# Substitutions in a minibinder against a SpoU-type methyltransferase

The target is a tRNA/rRNA methyltransferase SpoU type domain-containing protein from the Parcubacteria group, possibly just one domain of it.

Target sequence: MVKKQHGMIARLRGKNYKNWMRRKKMKQQQIAVLHNIRSLHNVGSMFRTADAAGVTKIYLTGYTSSPMDAFGKVRAEIVKTALGAEHTVSWEQKKDIRTLLLSLRKQRTYIIGLEQHARAVDYQSVKSKKSWALVVGNEVRGLSEAVLQKCDVIAEISMRGKKESLNVSVAFGIALFSLRRRS

Starting minibinder, 72 residues: MSEKLTEEEFEVAEEAMEIYEENEDFEIAARKIVKVLKKYRIGGSILEVIAKYFEFDPEFAKLLRKLLEEAQ

Here is the predicted structure of the unmutated complex.
């Protein structure tokens, strides 16, 4: 990582170089799709985790709340847990996940659904493509079969203890950093 | 939309969105959602919560409102 700057890293190599580097990296998309997330706390937590992992774009789908409402008013519970990540990670609200997933497939994005499922593979076995989207679902209902059928692969984190599942933000972090390894 | 929805309001919204996702035929989806809403309580905040969930699909929201009105 270039020490820097900055605040506008442009001071180290000029503004044109920073823009060129940004454009080059934007060809490789590392996307998080937060679908039907109930908890504002979980949304904020996942923003912070996504920033740490280098996610290039967050999509907020279904009834997942955004950091600001339609009037520009900040949703304090999200911002409190996101700790500024809502300003550093690009995000967009696209309520209709079906349209979003079709668009991502047209862009050759590998779509990974994170869910316990009969068709799931172990999350560590999922190969990291140049462009991918990790889709996580509702804390209680998970991802619907219709959504899972639009994923290229379903990844699961196997439970070894008595708990049946992980908190969605925890599962998100585990899977996200596994994909980050590009294995 | 209020971030402090009741558990019942969450359950209704989640079921409605799942029905919408599972059904390509808008009329079938809307009628199934109306049936779910009759199971709970028609009117009040639940109707507004559901309507906001589908504002991204104006034609479906219009159909849903029409069928909810007819069910009263």
């Amino acid at each position: 990582m270039v020490k820097k700057q900055h605040g506008m890293i442009a001071r180290l190599r000029g503004k044109n170089y920073k823009n060129w580097m940004r454009r080059k990296k934007m060809k490789q998309q590392q996307i998080a799709v937060l679908h039907n997330i109930r908890s504002l706390h979980n949304v904020g937590s996942m923003f912070r985790t996504a920033d740490a992992a280098g996610v290039t774009k967050i999509y907020l789908t279904g009834y997942t709340s955004s950091p600001m409402d339609a009037f520009g008013k900040v949703r304090a519970e999200i911002v409190k847990t996101a700790l500024g990540a809502e300003h550093t990670v690009s995000w967009e609200q696209k309520k209709d996940i079906r349209t979003l997933l079709l668009s991502l497939r047209k862009q050759r994005t590998y779509i990974i659904g994170l869910e316990q499922h009969a068709r799931a593979v172990d999350y560590q076995s999922v190969k990291s493509k140049k462009s991918w989207a990790l889709v996580v679902g509702n804390e209680v209902r998970g991802l619907s079969e219709a959504v899972l059928q639009k994923c290229d692969v379903i990844a699961e984190i196997s439970m070894r203890g008595k708990k049946e599942s992980l908190n969605v933000s925890v599962a998100f972090g585990i899977a996200l950093f596994s994909l980050r390894r590009r294995s | 939309m209020s971030e402090k929805l009741t558990e019942e309001e969450f359950e209704v919204a989640e079921e409605a969105m799942e029905i919408y996702e599972e059904n390509e035929d808008f009329e079938i989806a809307a009628r199934k959602i109306v049936k779910v809403l009759k199971k709970y309580r028609i009117g009040g905040s639940i109707l507004e919560v559901i309507a906001k969930y589908f504002e991204f699909d104006p034609e479906f929201a219009k159909l849903l409102r029409k069928l909810l009105e007819e069910a009263q």

The site on the target is mostly loops and is rich in basic residues, including R38, K95, R98 and R141. It also offers the aromatic ring of Y63 and polar groups such as H35, N36, N138 and S144.

The starting binder meets it mainly with helix 1, where E7 and E14 pair with target R38, E18 pairs with target R141, Y20 lies against target R98, and E21 hydrogen-bonds to target H35 and S144. Further along the binder, Y53 rests on target Y63, and F56 on target K95 and D96. All structures and outcomes here are computed predictions that have not been checked by experiment.

## Design 1: M17->F

As a result of M17->F, the binder gains predicted affinity. The methionine in helix 1 only grazes target N36 and G62, whereas phenylalanine packs against both and against Y63. A broad, rigid ring probably covers this loop surface better than a flexible chain does. Binder F10 also picks up packing with target Y63, and binder E14 with target R141. This design becomes the running best.

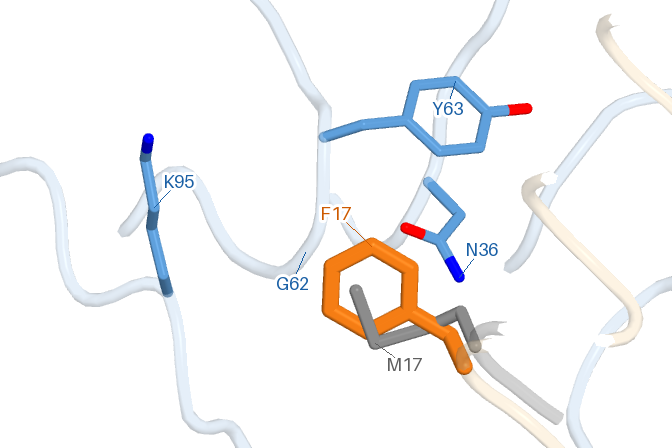
M17->F beside target N36, G62, Y63 and K95, with the old side chain in gray, the new one in orange and target residues in blue. Each close-up shows one of several predicted models, with close polar atoms joined by dashes; the description keeps to bonds found in a majority of the models.

## Design 2: E14->K

With E14->K, predicted binding goes down sharply. In the running best, this helix 1 glutamate forms a salt bridge with target R38, hydrogen-bonds to Y63 and lies against Y63, N138 and R141. The lysine variant cannot be placed reliably on the target, so its contacts are unknown. The likely trouble is a positive charge where the target presents arginines. E14 stays.

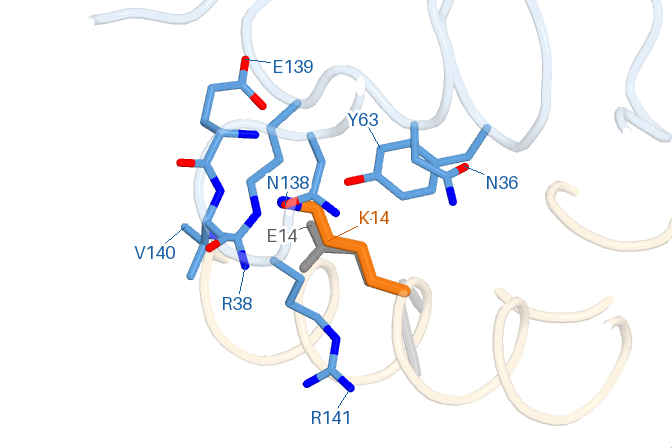
E14->K, laid onto the earlier design's pose, with target residues including R38, Y63, N138 and R141.

## Design 3: F17->L

Predicted binding strength for the F17->L variant is far lower than for the running best. Where phenylalanine sits against target N36, G62 and Y63, leucine yields no trustworthy arrangement of the complex. Leucine is hydrophobic too, which suggests that the ring's reach and flat shape matter beyond simple greasiness. F17 is kept.

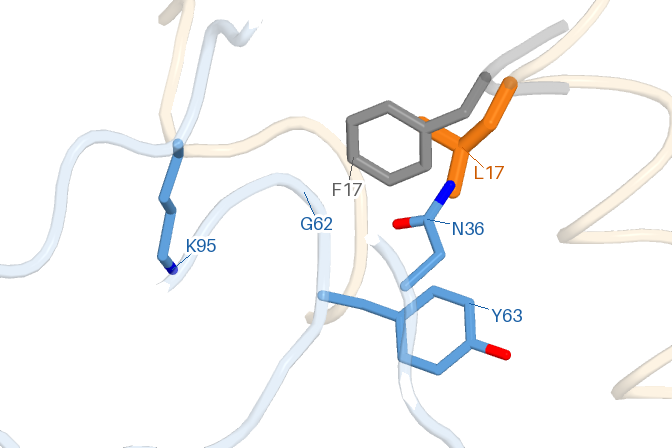
F17->L with target N36, G62, Y63 and K95.

## Design 4: E11->V

E11->V weakens binding in the model. The helix 1 glutamate only brushes target R38 and R141, but valine makes no lasting contact at all, and binder F17 loses its packing with target N36. Charges attract over a distance, so an acid near these arginines may help even without a close pairing. The substitution is dropped.

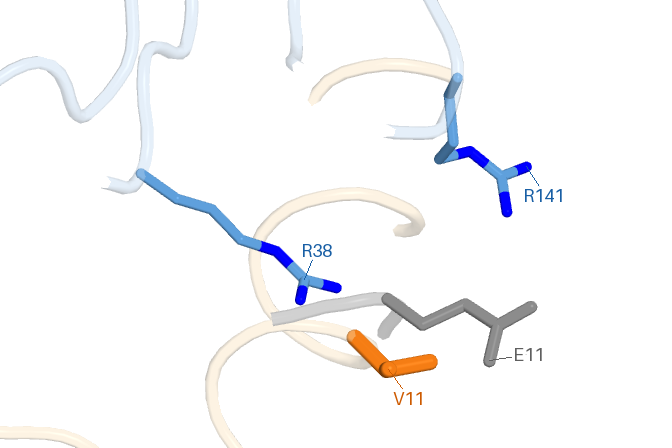
E11->V with target R38 and R141.

## Design 5: E15->W

The sequence containing E15->W is predicted to bind much more loosely. E15, also in helix 1, makes only glancing contact with target R141, and with tryptophan there the binder has no dependable placement. So light a contact does not explain so large a loss, though removing a charge and adding bulk beside the arginine could both contribute. E15 stays.

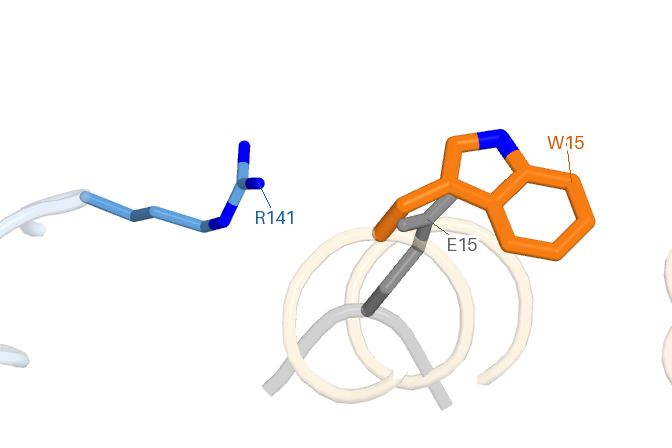
E15->W with target R141.

## Design 6: E14->D

As a result of E14->D, a great deal of predicted affinity is gained. Aspartate keeps the salt bridge to target R38, the hydrogen bond to Y63 and the packing with Y63 and R141. It also hydrogen-bonds to target N138, which the glutamate in the running best merely rests against, and binder E11 gains a salt bridge to target R38.

Aspartate carries the same charge on a chain shorter by a methylene, which plausibly lets this part of helix 1 seat more snugly. The new running best carries both F17 and D14.

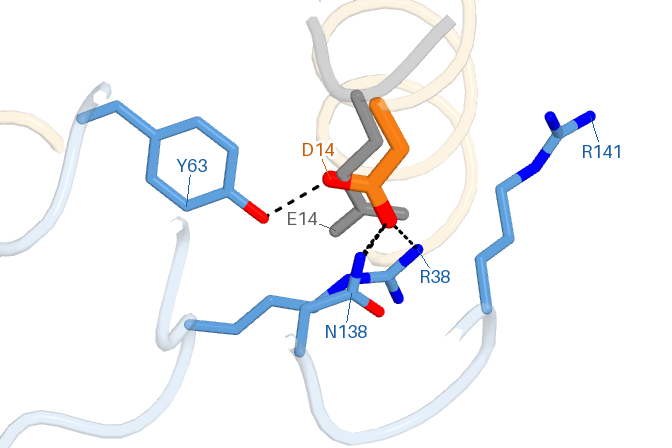
E14->D with target R38, Y63, N138 and R141.

## Design 7: F10->K

What happens with F10->K is that modelled binding falls steeply. The phenylalanine, early in helix 1, lies against both target R38 and Y63. Lysine retains only R38 and brings a like charge to it, which is probably unfavorable. Binder E22 gains a hydrogen bond to the backbone of target E145, while binder E21 loses its packing with target V147. F10 is kept.

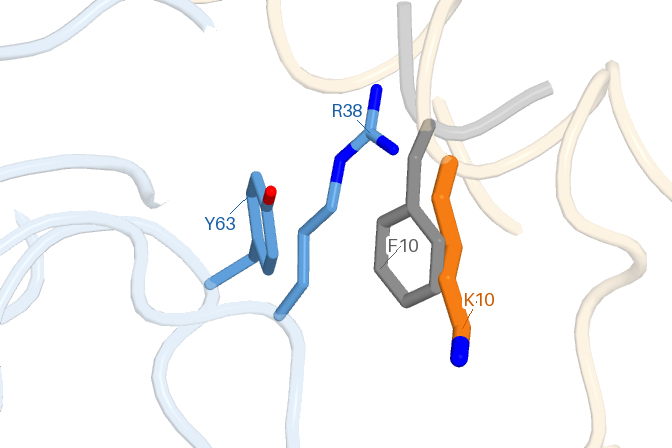
F10->K with target R38 and Y63.

## Design 8: L67->K

Computed binding strength for the L67->K variant seems about level with the running best. Position 67 is in helix 4 of the binder, and neither leucine nor lysine makes sustained contact with the target. An added positive charge appears tolerable this far from the site, but it brings no clear benefit and is not carried forward.

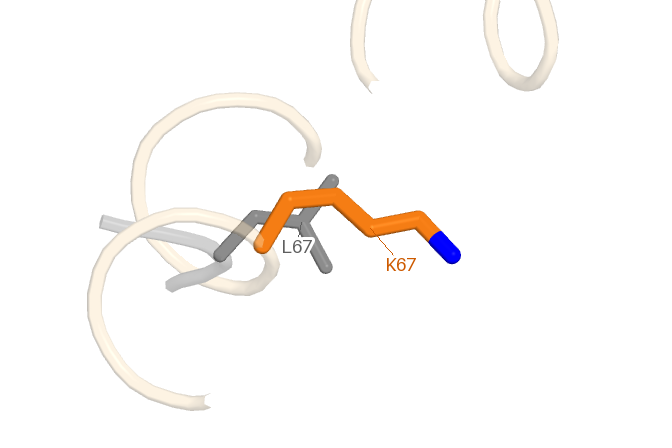
L67->K, with no target residue close enough to be drawn.

## Design 9: E22->N

E22->N has little effect on predicted binding. The glutamate, late in helix 1, only skims target S144, E145 and A146, while asparagine makes a hydrogen bond to the backbone of A146. At the edge of an interface, such a bond may do little more than replace one with water. The running best keeps E22.

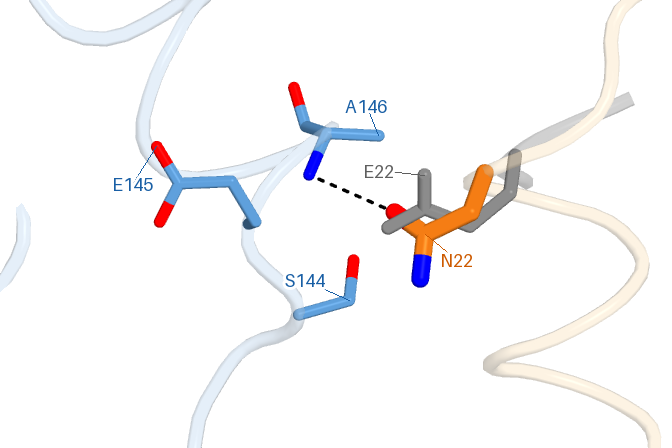
E22->N with target S144, E145 and A146.

## Design 10: F10->N

The sequence containing F10->N is expected to hold the target far more loosely. Like lysine, asparagine stays against target R38 but gives up Y63, and binder E21 again comes away from target V147. Because asparagine is neutral, charge repulsion cannot account for both results, and the missing ring is the likelier common cause. F10 stays.

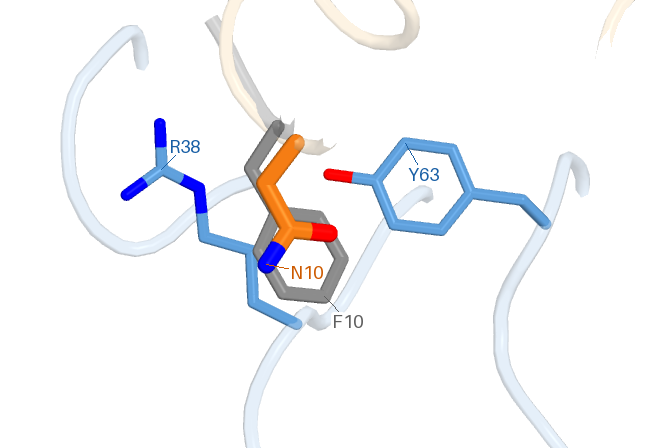
F10->N with target R38 and Y63.

## Design 11: F10->L

As a result of F10->L, predicted affinity is lost, though less than with lysine or asparagine. Leucine also touches target R38 without reaching Y63, and binder A13 loses its own packing against that tyrosine. The series suggests that hydrophobic bulk does part of the job, while an aromatic ring spans both target residues. The running best is unchanged.

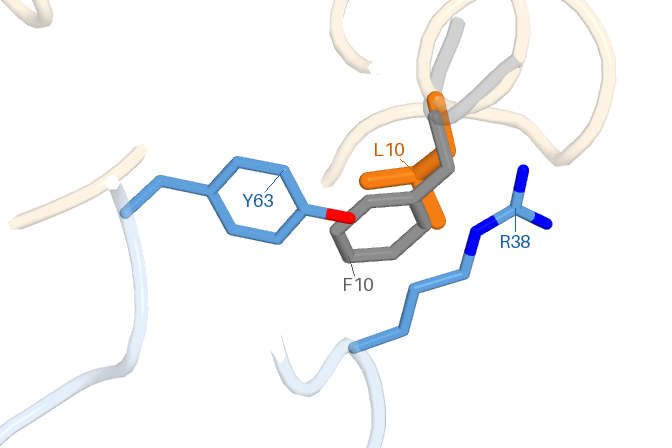
F10->L with target R38 and Y63.

## Design 12: F56->N

With F56->N, computed binding goes down a long way. The phenylalanine sits in a binder loop and covers target K95 and D96, whereas asparagine lies against Q93 and K95.

The changes spread well beyond the loop. Binder Y20 loses a hydrogen bond and its packing with target R98, and binder E15 loses a salt bridge to target R141. New backbone hydrogen bonds from binder E21 and N23 to target R98, and packing of binder D57 against target K95, do not compensate. The ring may help set how the whole binder sits, and it is retained.

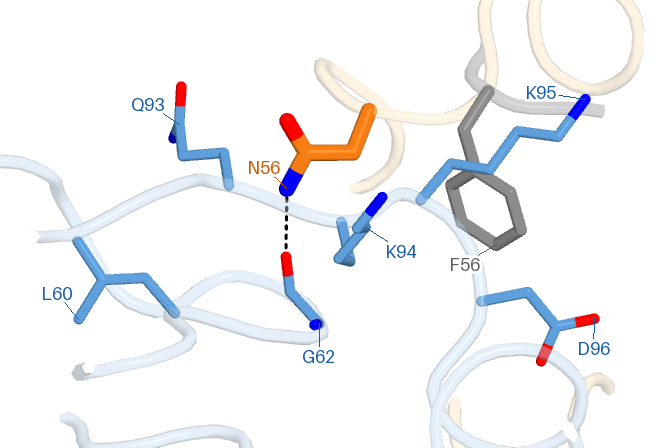
F56->N with target residues including Q93, K95 and D96.

## Design 13: E21->D

Predicted binding strength for the E21->D variant is lower than for the running best. Glutamate reaches from helix 1 to hydrogen-bond with target H35 and S144 and to rest on V147. Aspartate keeps only the H35 bond and puts its charge near target D96, another acid. The same shortening that helps at binder position 14 seems to leave this carboxylate short of its partners. E21 stays.

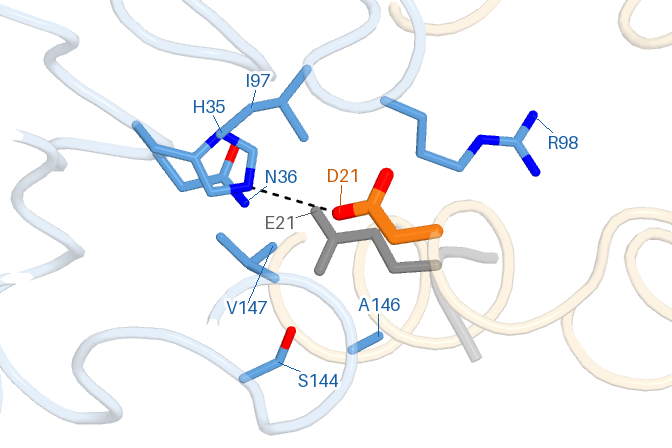
E21->D with target residues including H35, S144 and V147.

## Design 14: F17->M

F17->M greatly weakens predicted binding. This restores the starting residue, now alongside D14. Methionine touches target Y63 but lacks the ring's packing with N36 and G62. Binder A13 also loses target Y63, and binder E21 loses target V147. The aspartate evidently does not make the ring dispensable, so F17 is kept.

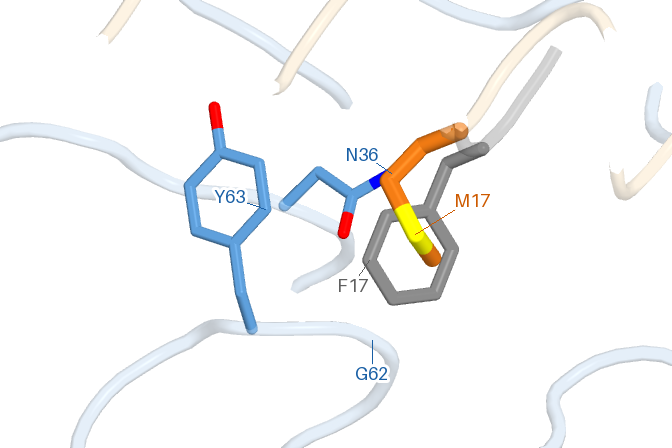
F17->M with target N36, G62 and Y63.

## Design 15: E11->L

The sequence containing E11->L binds more loosely in the model. In the running best, E11 forms salt bridges with target R38 and R141. Leucine only grazes target R38 and V140, and the bridge from binder E15 to target R141 disappears too. As with valine, a hydrophobic side chain seems a poor trade for an acid facing arginines. E11 stays.

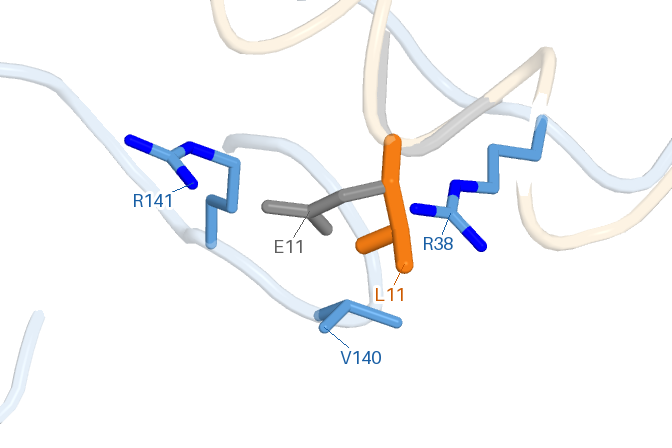
E11->L with target R38, V140 and R141.

## Design 16: Y53->F

As a result of Y53->F, predicted affinity is neither clearly gained nor lost. Either ring at this helix 3 position rests against target Y63, so the tyrosine hydroxyl appears to add little. Both residues are aromatic, which leaves open whether the ring itself is needed. The running best keeps Y53.

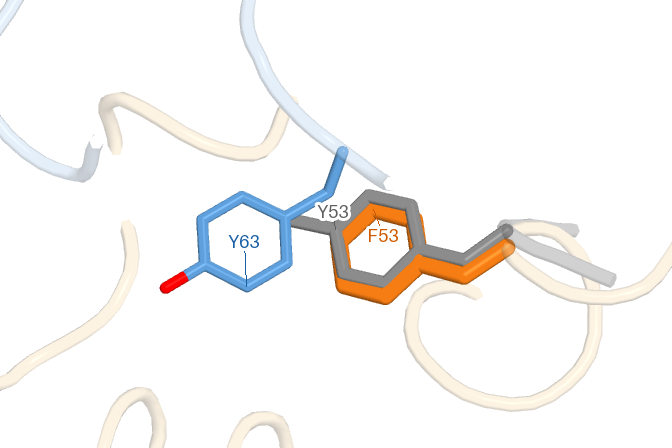
Y53->F with target Y63.

## Design 17: F17->S

What happens with F17->S is that expected binding drops heavily. Serine hydrogen-bonds to target N36 but supplies none of the ring's packing with N36, G62 and Y63. Binder Y53 now touches target G62, and binder K52 comes close to the like charge of target R75. A small polar group probably cannot make up for the surface that phenylalanine buries. The substitution is dropped.

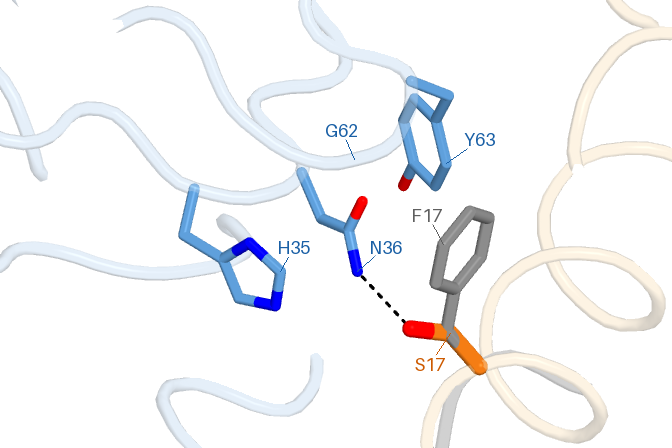
F17->S with target H35, N36, G62 and Y63.

## Design 18: E21->Q

Modelled binding strength for the E21->Q variant is far below that of the running best. Glutamate engages target H35, S144 and V147, but the glutamine variant gives no reliable complex to compare. The side chains are nearly the same size, so the loss points to the carboxylate, through its charge or its ability to accept hydrogen bonds on both oxygens. E21 stays.

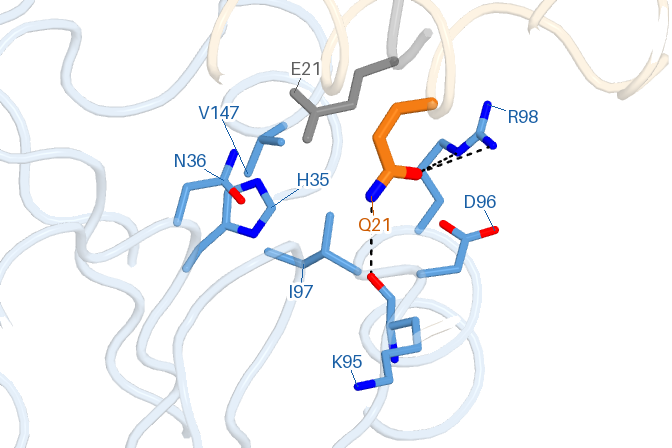
E21->Q with target residues including H35, D96, R98 and V147.

## The resulting design and what the target wants

The best design overall carries M17->F and E14->D. It is predicted to bind far better than the start, and its interface is modelled with confidence.

Final sequence: MSEKLTEEEFEVADEAFEIYEENEDFEIAARKIVKVLKKYRIGGSILEVIAKYFEFDPEFAKLLRKLLEEAQ

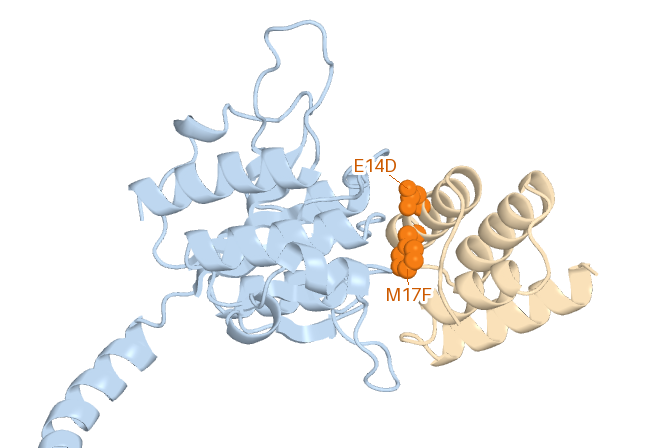
The whole final complex, with the target in pale blue, the binder in pale orange, and binder D14 and F17 as orange spheres.

The predictions favor an acidic face on helix 1 aimed at target R38 and R141, supplied by binder E11, D14, E15 and E18. The length of an acid has to suit its position. Aspartate is preferred at 14, where it engages target R38, Y63 and N138, while glutamate is preferred at 21, where it reaches target H35, S144 and V147.

They also favor phenylalanine at binder positions 10, 17 and 56. F10 and F17 join A13 and Y53 around target Y63, and F56 covers target K95 and D96. Binder Y20 holds target R98, but like A13 and E18 it is never varied, so its importance is inferred from contacts alone.

The changes to avoid, on these predictions, are lysine at 10 or 14, hydrophobic replacements for the acids at 11 and 15, a shorter or neutral side chain at 21, and loss of the ring at 10, 17 or 56. The binder has more latitude at 22, 53 and 67, where the substitutions tried leave predicted binding about the same.